# Side-chain replacements in a nanobody directed at YddQ

The site on YddQ, an uncharacterized isochorismatase family protein from Bacillus subtilis, posed a mixed chemical problem. Its loops presented methionines, histidines and phenylalanines alongside acidic side chains and exposed backbone, so a binder had to cover nonpolar surface without stranding polar groups. All structures and binding effects described here were computed predictions, and none was measured in a laboratory.

Target sequence: MTTALLVIDIQNDYFPNGKMALTNPEKAAQNAAKLLSHFRNTGAPVFHVQHITEGNIAHFFHPNTEGVEIHESVRPLEKETVIVKHMPNSFFNTDLNGKLQEEGVKELVVCGMMSHMCIDATVRSAVEHGYVCQVVEDACATTTLQIEDKIVPAEHVHYAFMAALNGVYATVKTTEAFLK

Starting nanobody: DVQLVESGGGLVQPGGSLRLSCAASGFTRSIAVMGWFRQAPGKEREFIGAIITVNGNIYYAVSEKGRFTISRDNSKNTLYLQMNSLRPEDTAVYYCAAERSSGGMYWGEENVDYWGQGTLVTVSS

The predicted pose of the binder on its target:
């Protein structure tokens, strides 16, 4: 069974001084970097996903900005695949599934940003495409959300979505648990 | 309900500066995003920038060239727009806007829940 790492949207706009800074993105990125080193050291496949905003869909990740670039902590190697997407689901209108099949991938280890949006959408789509998924939750980050006067702190957003994925869609683990 | 009241507009010479204010009142706890739009004569209303109230993240329209700065005084529920190096093409009615949800990816006016009455800025020599 070939297992690939999928690093989703760890890009500069999610970091301090970016247009959509998240809660504690640095810790998530450090853990993603540990996963990335592990997969590189074992020779397992790695896929990077880069979100690029088209038109006026979002106010961040715009083309030709520092914000859209993949963060240095998880910088892709020249030989590593980078999939460009324009919507939260990394499979939607991309060649991700084709690239995964070319490598014979059957299982995905998923990390990245945001826990409630691109991670959630991509994991659910991956299961529908037949992949077995693991999510490394402390290599994922998100932000505080609000609807009307209901404020949901980032930690609660994060764990609500991780709990929702765990079991039916994925096995949710910490970086430490995964690397044991 | 929420009311938004802009102030600080007026006549200014090219190269000058103005600071616009938007005071929010009413059920302001429901405000998740506050921002600025403007509408020049004969043009569609366009987004300038916004601030997400719960985390202070500020974002500007792609077309914004860095002459405008948004800030917010949380204790007073007041949003500011500092406009520098003003040009005749900045002549417009400037609107304060508020949204009740912060999870959106868009900055178009279709997401705005509350509008101010607007304040006129005229840049003329």
């Amino acid at each position: 069974m070939t297992t690939a790492l999928l690093v989703i949207d760890i890009q500069n706009d999610y970091f301090p001084n970016g247009k959509m800074a998240l809660t504690n993105p640095e810790k998530a990125a450090q853990n993603a970097a540990k996963l990335l080193s592990h997969f590189r050291n074992t020779g397992a496949p790695v896929f990077h996903v880069q979100h690029i905003t088209e038109g006026n869909i979002a106010h961040f990740f715009h083309p030709n900005t520092e914000g859209v670039e993949i963060h240095e902590s998880v910088r892709p190697l020249e030989k590593e695949t980078v999939i460009v997407k324009h919507m939260p689901n990394s499979f939607f209108n991309t060649d991700l599934n084709g690239k995964l099949q070319e490598e014979g991938v059957k299982e995905l280890v998923v990390c990245g940003m945001m826990s409630h949006m691109c991670i959630d959408a991509t994991v659910r789509s991956a299961v529908e495409h037949g992949y077995v998924c693991q999510v490394v939750e402390d290599a994922c980050a998100t932000t505080t959300l609000q609807i009307e006067d209901k404020i949901v702190p980032a930690e609660h957003v994060h764990y609500a979505f991780m709990a929702a994925l765990n079991g039916v869609y994925a096995t949710v683990k910490t970086t430490e648990a995964f690397l044991k | 309900d929420v009311q938004l009241v802009e102030s600080g507009g007026g006549l200014v010479q090219p190269g000058g500066s103005l600071r616009l204010s938007c005071a929010a009142s009413g059920f302001t706890r429901s405000i998740a995003v506050m921002g600025w739009f403007r509408q020049a004569p004969g043009k569609e209303r366009e987004f300038i920038g916004a601030i997400i109230t719960v985390n202070g993240n500020i974002y500007y329209a792609v077309s914004e060239k860095g002459r405008f700065t948004i800030s917010r005084d949380n204790s007073k529920n007041t949003l500011y727009l500092q406009m520098n190096s003003l040009r005749p093409e900045d002549t417009a009615v400037y609107y304060c806007a508020a949204e009740r949800s912060s999870g959106g990816m868009y900055w178009g006016e279709e997401n705005v829940d509350y509008w101010g009455q607007g304040t006129l800025v005229t840049v003329s020599s």

Residues were numbered sequentially along each chain, not by an antibody scheme. Each mutant was built on and compared with the incumbent, the best design up to that point.

## 1. S102W+M105W+N111D

The predicted affinity of S102W+M105W+N111D rose far above that of the starting design. In CDR3, M105 had touched only target M117, whereas W105 lay against H51, F60, P88, M114, M117 and C118. W102 kept the serine's backbone pairing with target Q146 and traded a side-chain hydrogen bond for packing against M20 and T143. Position 111 made no lasting contact. Burial of the broad indole rings probably explained the gain, although no replacement was isolated. This mutant became the incumbent.

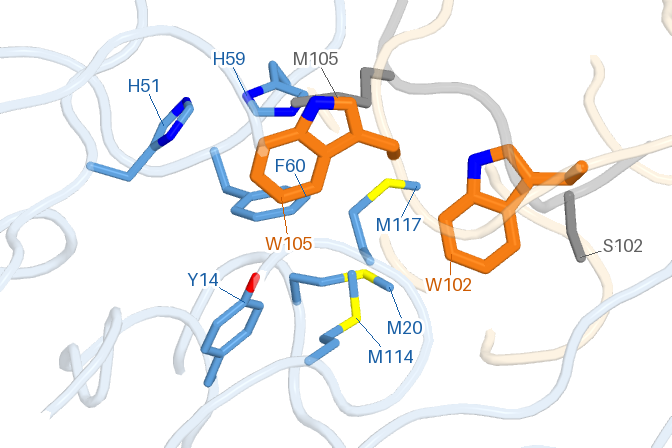
M105W and S102W (old side chains gray, new ones orange) with target residues in blue, including M20, H51, F60, M114 and M117. In every panel, a dashed line is a polar contact in that particular model; the discussion ignores those that don't recur across predictions.

## 2. I31T

With I31T, the binder was predicted to hold the target about as firmly as the incumbent did. Isoleucine and threonine at this CDR1 position both merely grazed target Q146, suggesting that little depended on the side chain. The incumbent stayed.

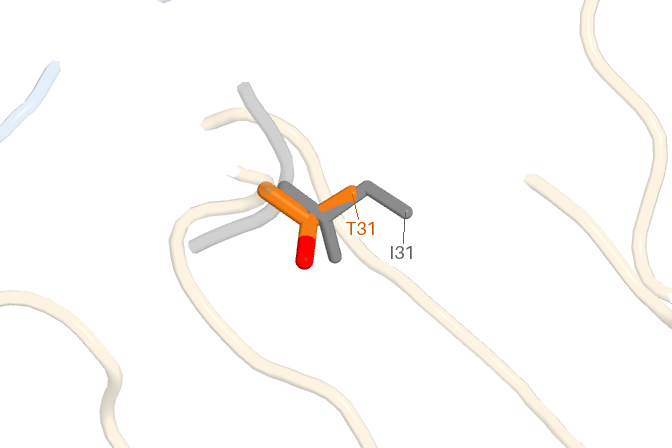
I31T, with no target residue near enough to be drawn.

## 3. E99A+R100A+E109F

E99A+R100A+E109F did essentially nothing to modelled binding and was not kept. In CDR3, A100 lost the arginine's salt bridges to target E148 and D149 but preserved backbone pairing with E148. Positions 99 and 109 made no stable contact before or after. The salt bridges appeared dispensable, unless the other replacements masked their loss.

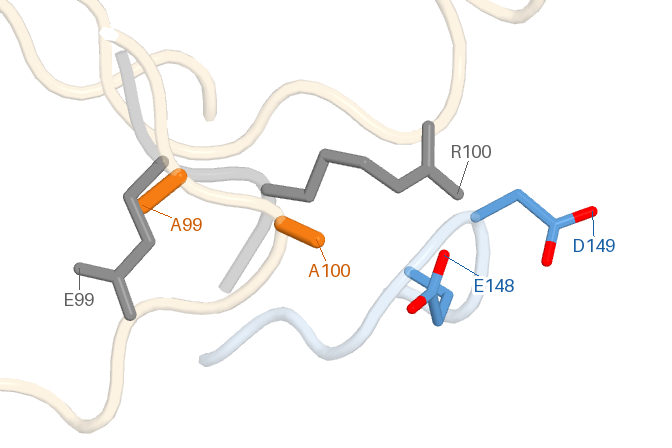
R100A and E99A with target E148 and D149.

## 4. N57F+W102S+W105K

Swapping in N57F+W102S+W105K left a far weaker predicted binder, and the incumbent stood. N57 in CDR2 had rested against target K19 and M20, but the mutant could not be placed reliably, so its contacts were unknown. Removing both indoles and introducing a charge at the largely nonpolar pocket around binder position 105 were plausible causes.

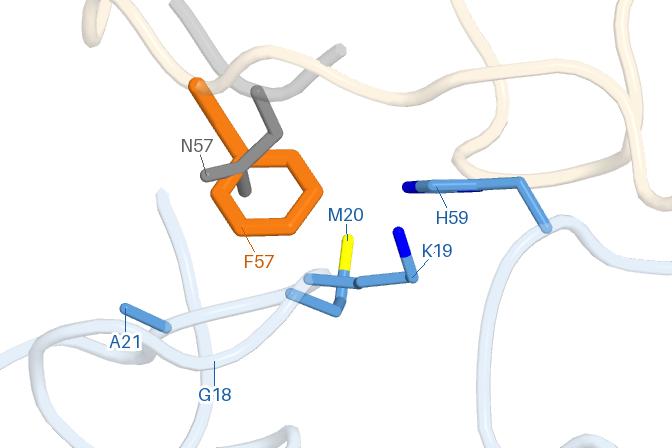
N57F with target G18, K19, M20, A21 and H59.

## 5. S101L

The computed affinity of S101L sank far below that of the incumbent, which was retained. S101 in CDR3 had touched target I147 and hydrogen-bonded to the E148 backbone; the mutant gave no trustworthy complex. Other mutants lost that bond without penalty, so crowding by the larger leucine seemed the likelier cause.

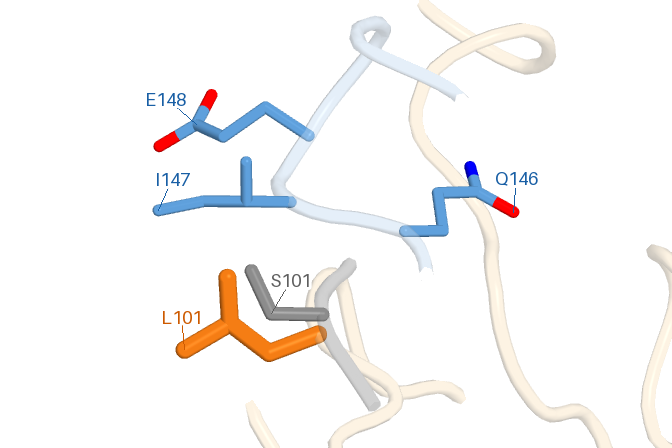
S101L with target Q146, I147 and E148.

## 6. E99S

With E99S, the modelled binder held the target about as firmly as before, and the incumbent remained. Neither side chain at this CDR3 position engaged the target steadily. Although a few contacts shifted elsewhere, removing the negative charge apparently offered little by itself.

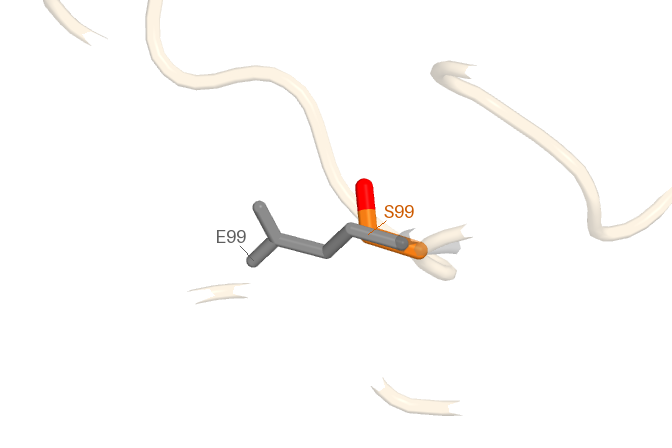
E99S, with no target residue within drawing range.

## 7. V33I+W102S+W105F

V33I+W102S+W105F reduced predicted binding and was discarded. F105 occupied much of the tryptophan's pocket, losing target M114 and gaining T53 and a backbone bond with H59. S102 kept its pairing with target Q146 but no longer covered M20 and T143. In CDR1, I33 brushed target H59, where valine had made no lasting contact. The smaller CDR3 side chains probably buried less surface, though their separate effects were unresolved.

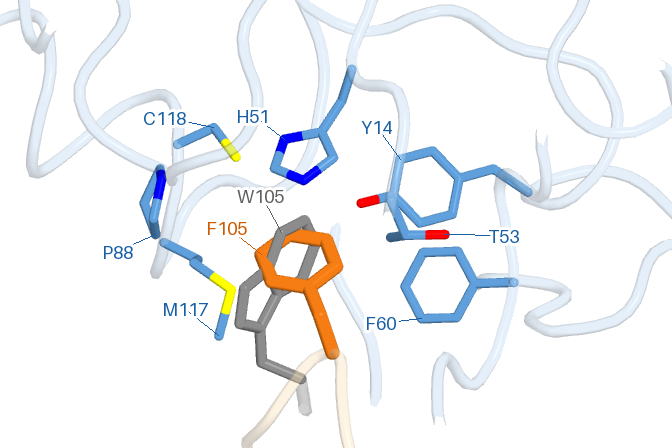
W105F with target Y14, H51, T53, F60, P88, M117 and C118.

## 8. R29S

Swapping in R29S left a slightly stronger predicted binder, which became the incumbent. This CDR1 residue exchanged a salt bridge with target D149 for a backbone hydrogen bond to Q146, while binder F27 settled against D149. An exposed ion pair competes with water, so giving it up for a better-seated loop may have been marginally favorable.

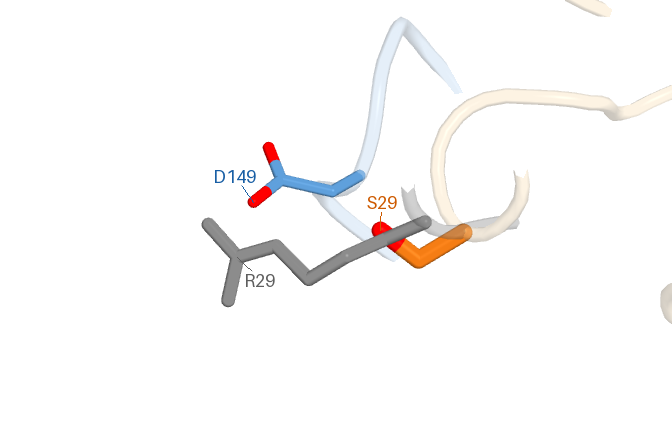
R29S with target D149.

## 9. E99I

The expected affinity of E99I rose far above the incumbent's, and the replacement was carried forward. Neither residue contacted the target steadily, so direct contacts did not explain the gain. Elsewhere, binder W105 left target M87 and recovered packing against F60, M114 and C118. Since serine here had been neutral, as had alanine in a combined mutant, a branched nonpolar side chain may have braced CDR3 in a way that small ones could not.

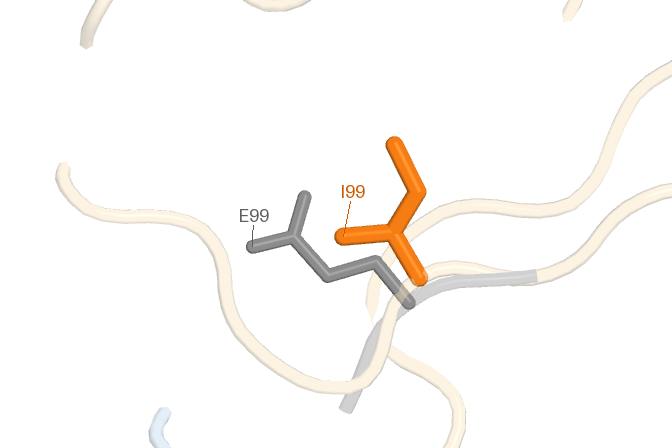
E99I, with no target residue close enough to appear.

## 10. S30K+A32H+W105F

With S30K+A32H+W105F, the binder was predicted to hold the target far less firmly, and the incumbent stayed. S30 and A32 in CDR1 had lain against target E148 and Q146, respectively, and W105 had filled its pocket. No reliable arrangement emerged for the mutant. Because F105 had fitted the pocket in mutant 7, added bulk in CDR1 was a possible, unproven contributor.

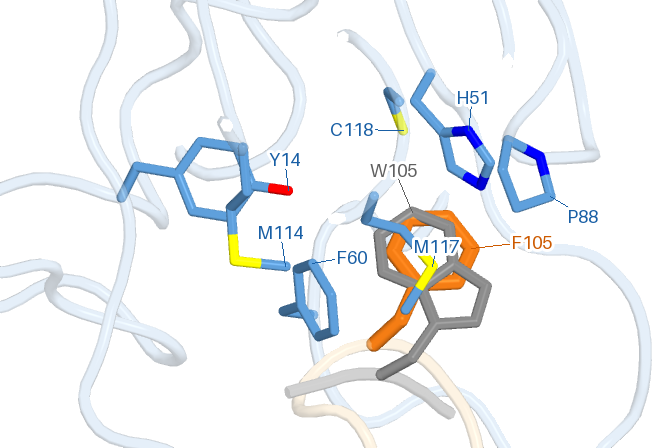
W105F with target Y14, H51, F60, P88, M114, M117 and C118.

## 11. F27H+S30N+W107Q

F27H+S30N+W107Q reduced computed binding and was not adopted. In CDR1, H27 lost the phenylalanine's contact with target D149, while N30 stayed against E148 and added a hydrogen bond to the D149 backbone. In CDR3, W107 had packed against target I57 and H59 and bonded to H59 through its backbone, whereas Q107 only skimmed I57. Lost aromatic packing probably outweighed the new polar contact.

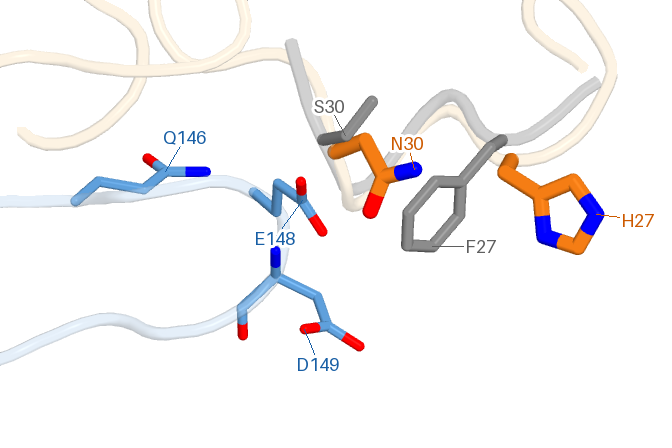
S30N and F27H with target Q146, E148 and D149.

## 12. F27Y+V54M+W102Y

Swapping in F27Y+V54M+W102Y left a far weaker binder in the prediction, so the incumbent was kept. Y27 added a hydrogen bond to target D149. M54 in CDR2 kept target T144 but exchanged Q146 and I151 for L145, and Y102 reached target M20 but not T143. Binder S29 and I31 also lost their backbone bonds to Q146, suggesting a poorer fit along this target segment that could not be assigned to any one replacement.

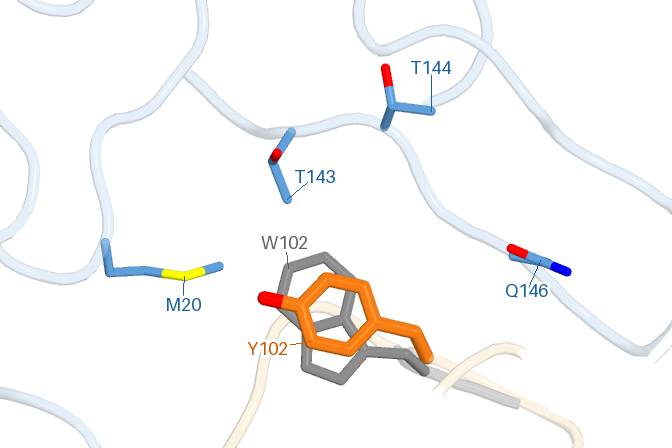
W102Y with target M20, T143, T144 and Q146.

## 13. T53K+W102S+W105F

The modelled affinity of T53K+W102S+W105F fell far below the incumbent's, and the mutant was dropped. Binder position 53 in CDR2 had only glancing contact with target Q146 as either residue. S102 again gave up target M20 and T143, while F105 stayed in the pocket, losing P88 and gaining F61 and a backbone bond to H59. The resemblance to mutant 7 implicated the shared CDR3 replacements, without excluding a cost from the lysine.

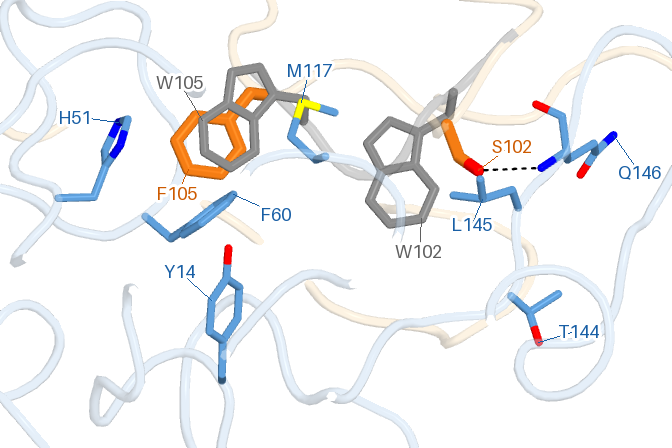
W105F and W102S with target residues including H51, F60, M117, T144 and Q146.

## 14. W102N

With W102N, the binder was expected to hold the target far less firmly, and the incumbent stood. N102 kept backbone pairing with target Q146, hydrogen-bonded to the T144 and Q146 backbones, and touched L145 and Q146. However, it lost the packing against M20 and T143, and binder N57 and Y59 released target K19. This lone replacement suggested that extra hydrogen bonds could not substitute for the indole's broad surface, consistent with the mutants carrying serine or tyrosine here.

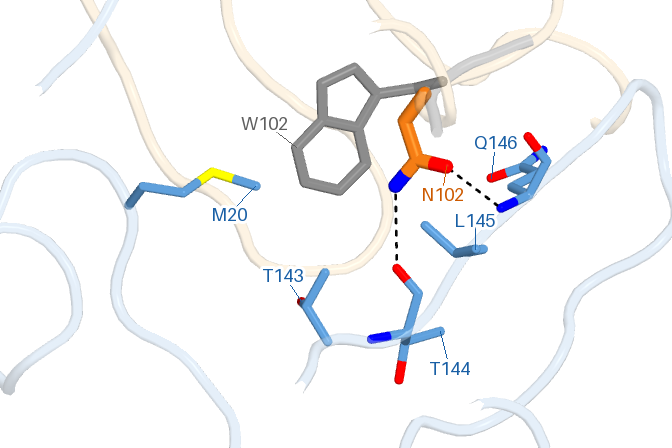
W102N with target M20, T143, T144, L145 and Q146.

## 15. F27R

F27R probably reduced predicted binding and was not carried forward. The CDR1 phenylalanine had rested against target D149, whereas arginine formed salt bridges with E148 and D149. Despite the matching charges, these pairs may not have repaid the cost of desolvating and immobilizing a flexible side chain.

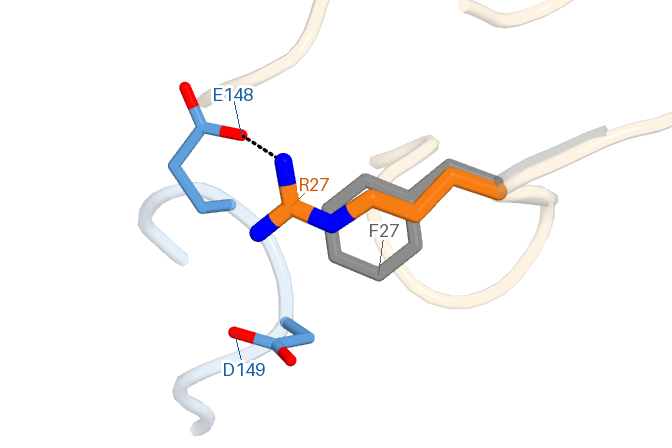
F27R with target E148 and D149.

## Final design and preferences of the site

The best design overall was R29S+E99I+S102W+M105W+N111D. It was predicted to bind far better than the starting nanobody, with a confidently modelled interface.

Final sequence: DVQLVESGGGLVQPGGSLRLSCAASGFTSSIAVMGWFRQAPGKEREFIGAIITVNGNIYYAVSEKGRFTISRDNSKNTLYLQMNSLRPEDTAVYYCAAIRSWGGWYWGEEDVDYWGQGTLVTVSS

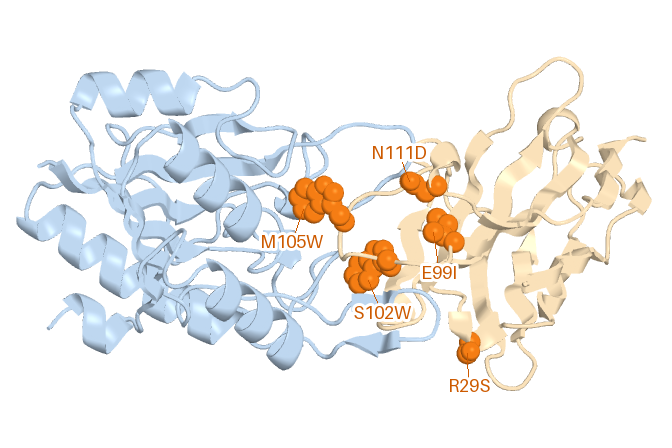
The whole final complex, with the target pale blue, the binder pale orange and side chains that differ from the start as orange spheres.

The predictions favored large aromatic side chains in CDR3. Tryptophan at binder position 102, covering target M20 and T143, had the clearest support. Tryptophan at 105 filled the pocket formed by target H51, F60, P88, M114, M117 and C118, although it was never varied alone. Binder Y106 and W107 extended the packing around target H59. Behind the interface, isoleucine was preferred at binder position 99, perhaps as support for the loop.

Along target Q146 to D149, the favored design relied on backbone hydrogen bonds from binder positions 29, 31, 100 and 102. It kept serine at 29 and 101, compact residues at 30, 32 and 54 (tested only in combination), and phenylalanine at 27. The predictions argued against enlarging position 101, exchanging the tryptophans for smaller or polar residues, or giving up packing for salt bridges to target E148 and D149.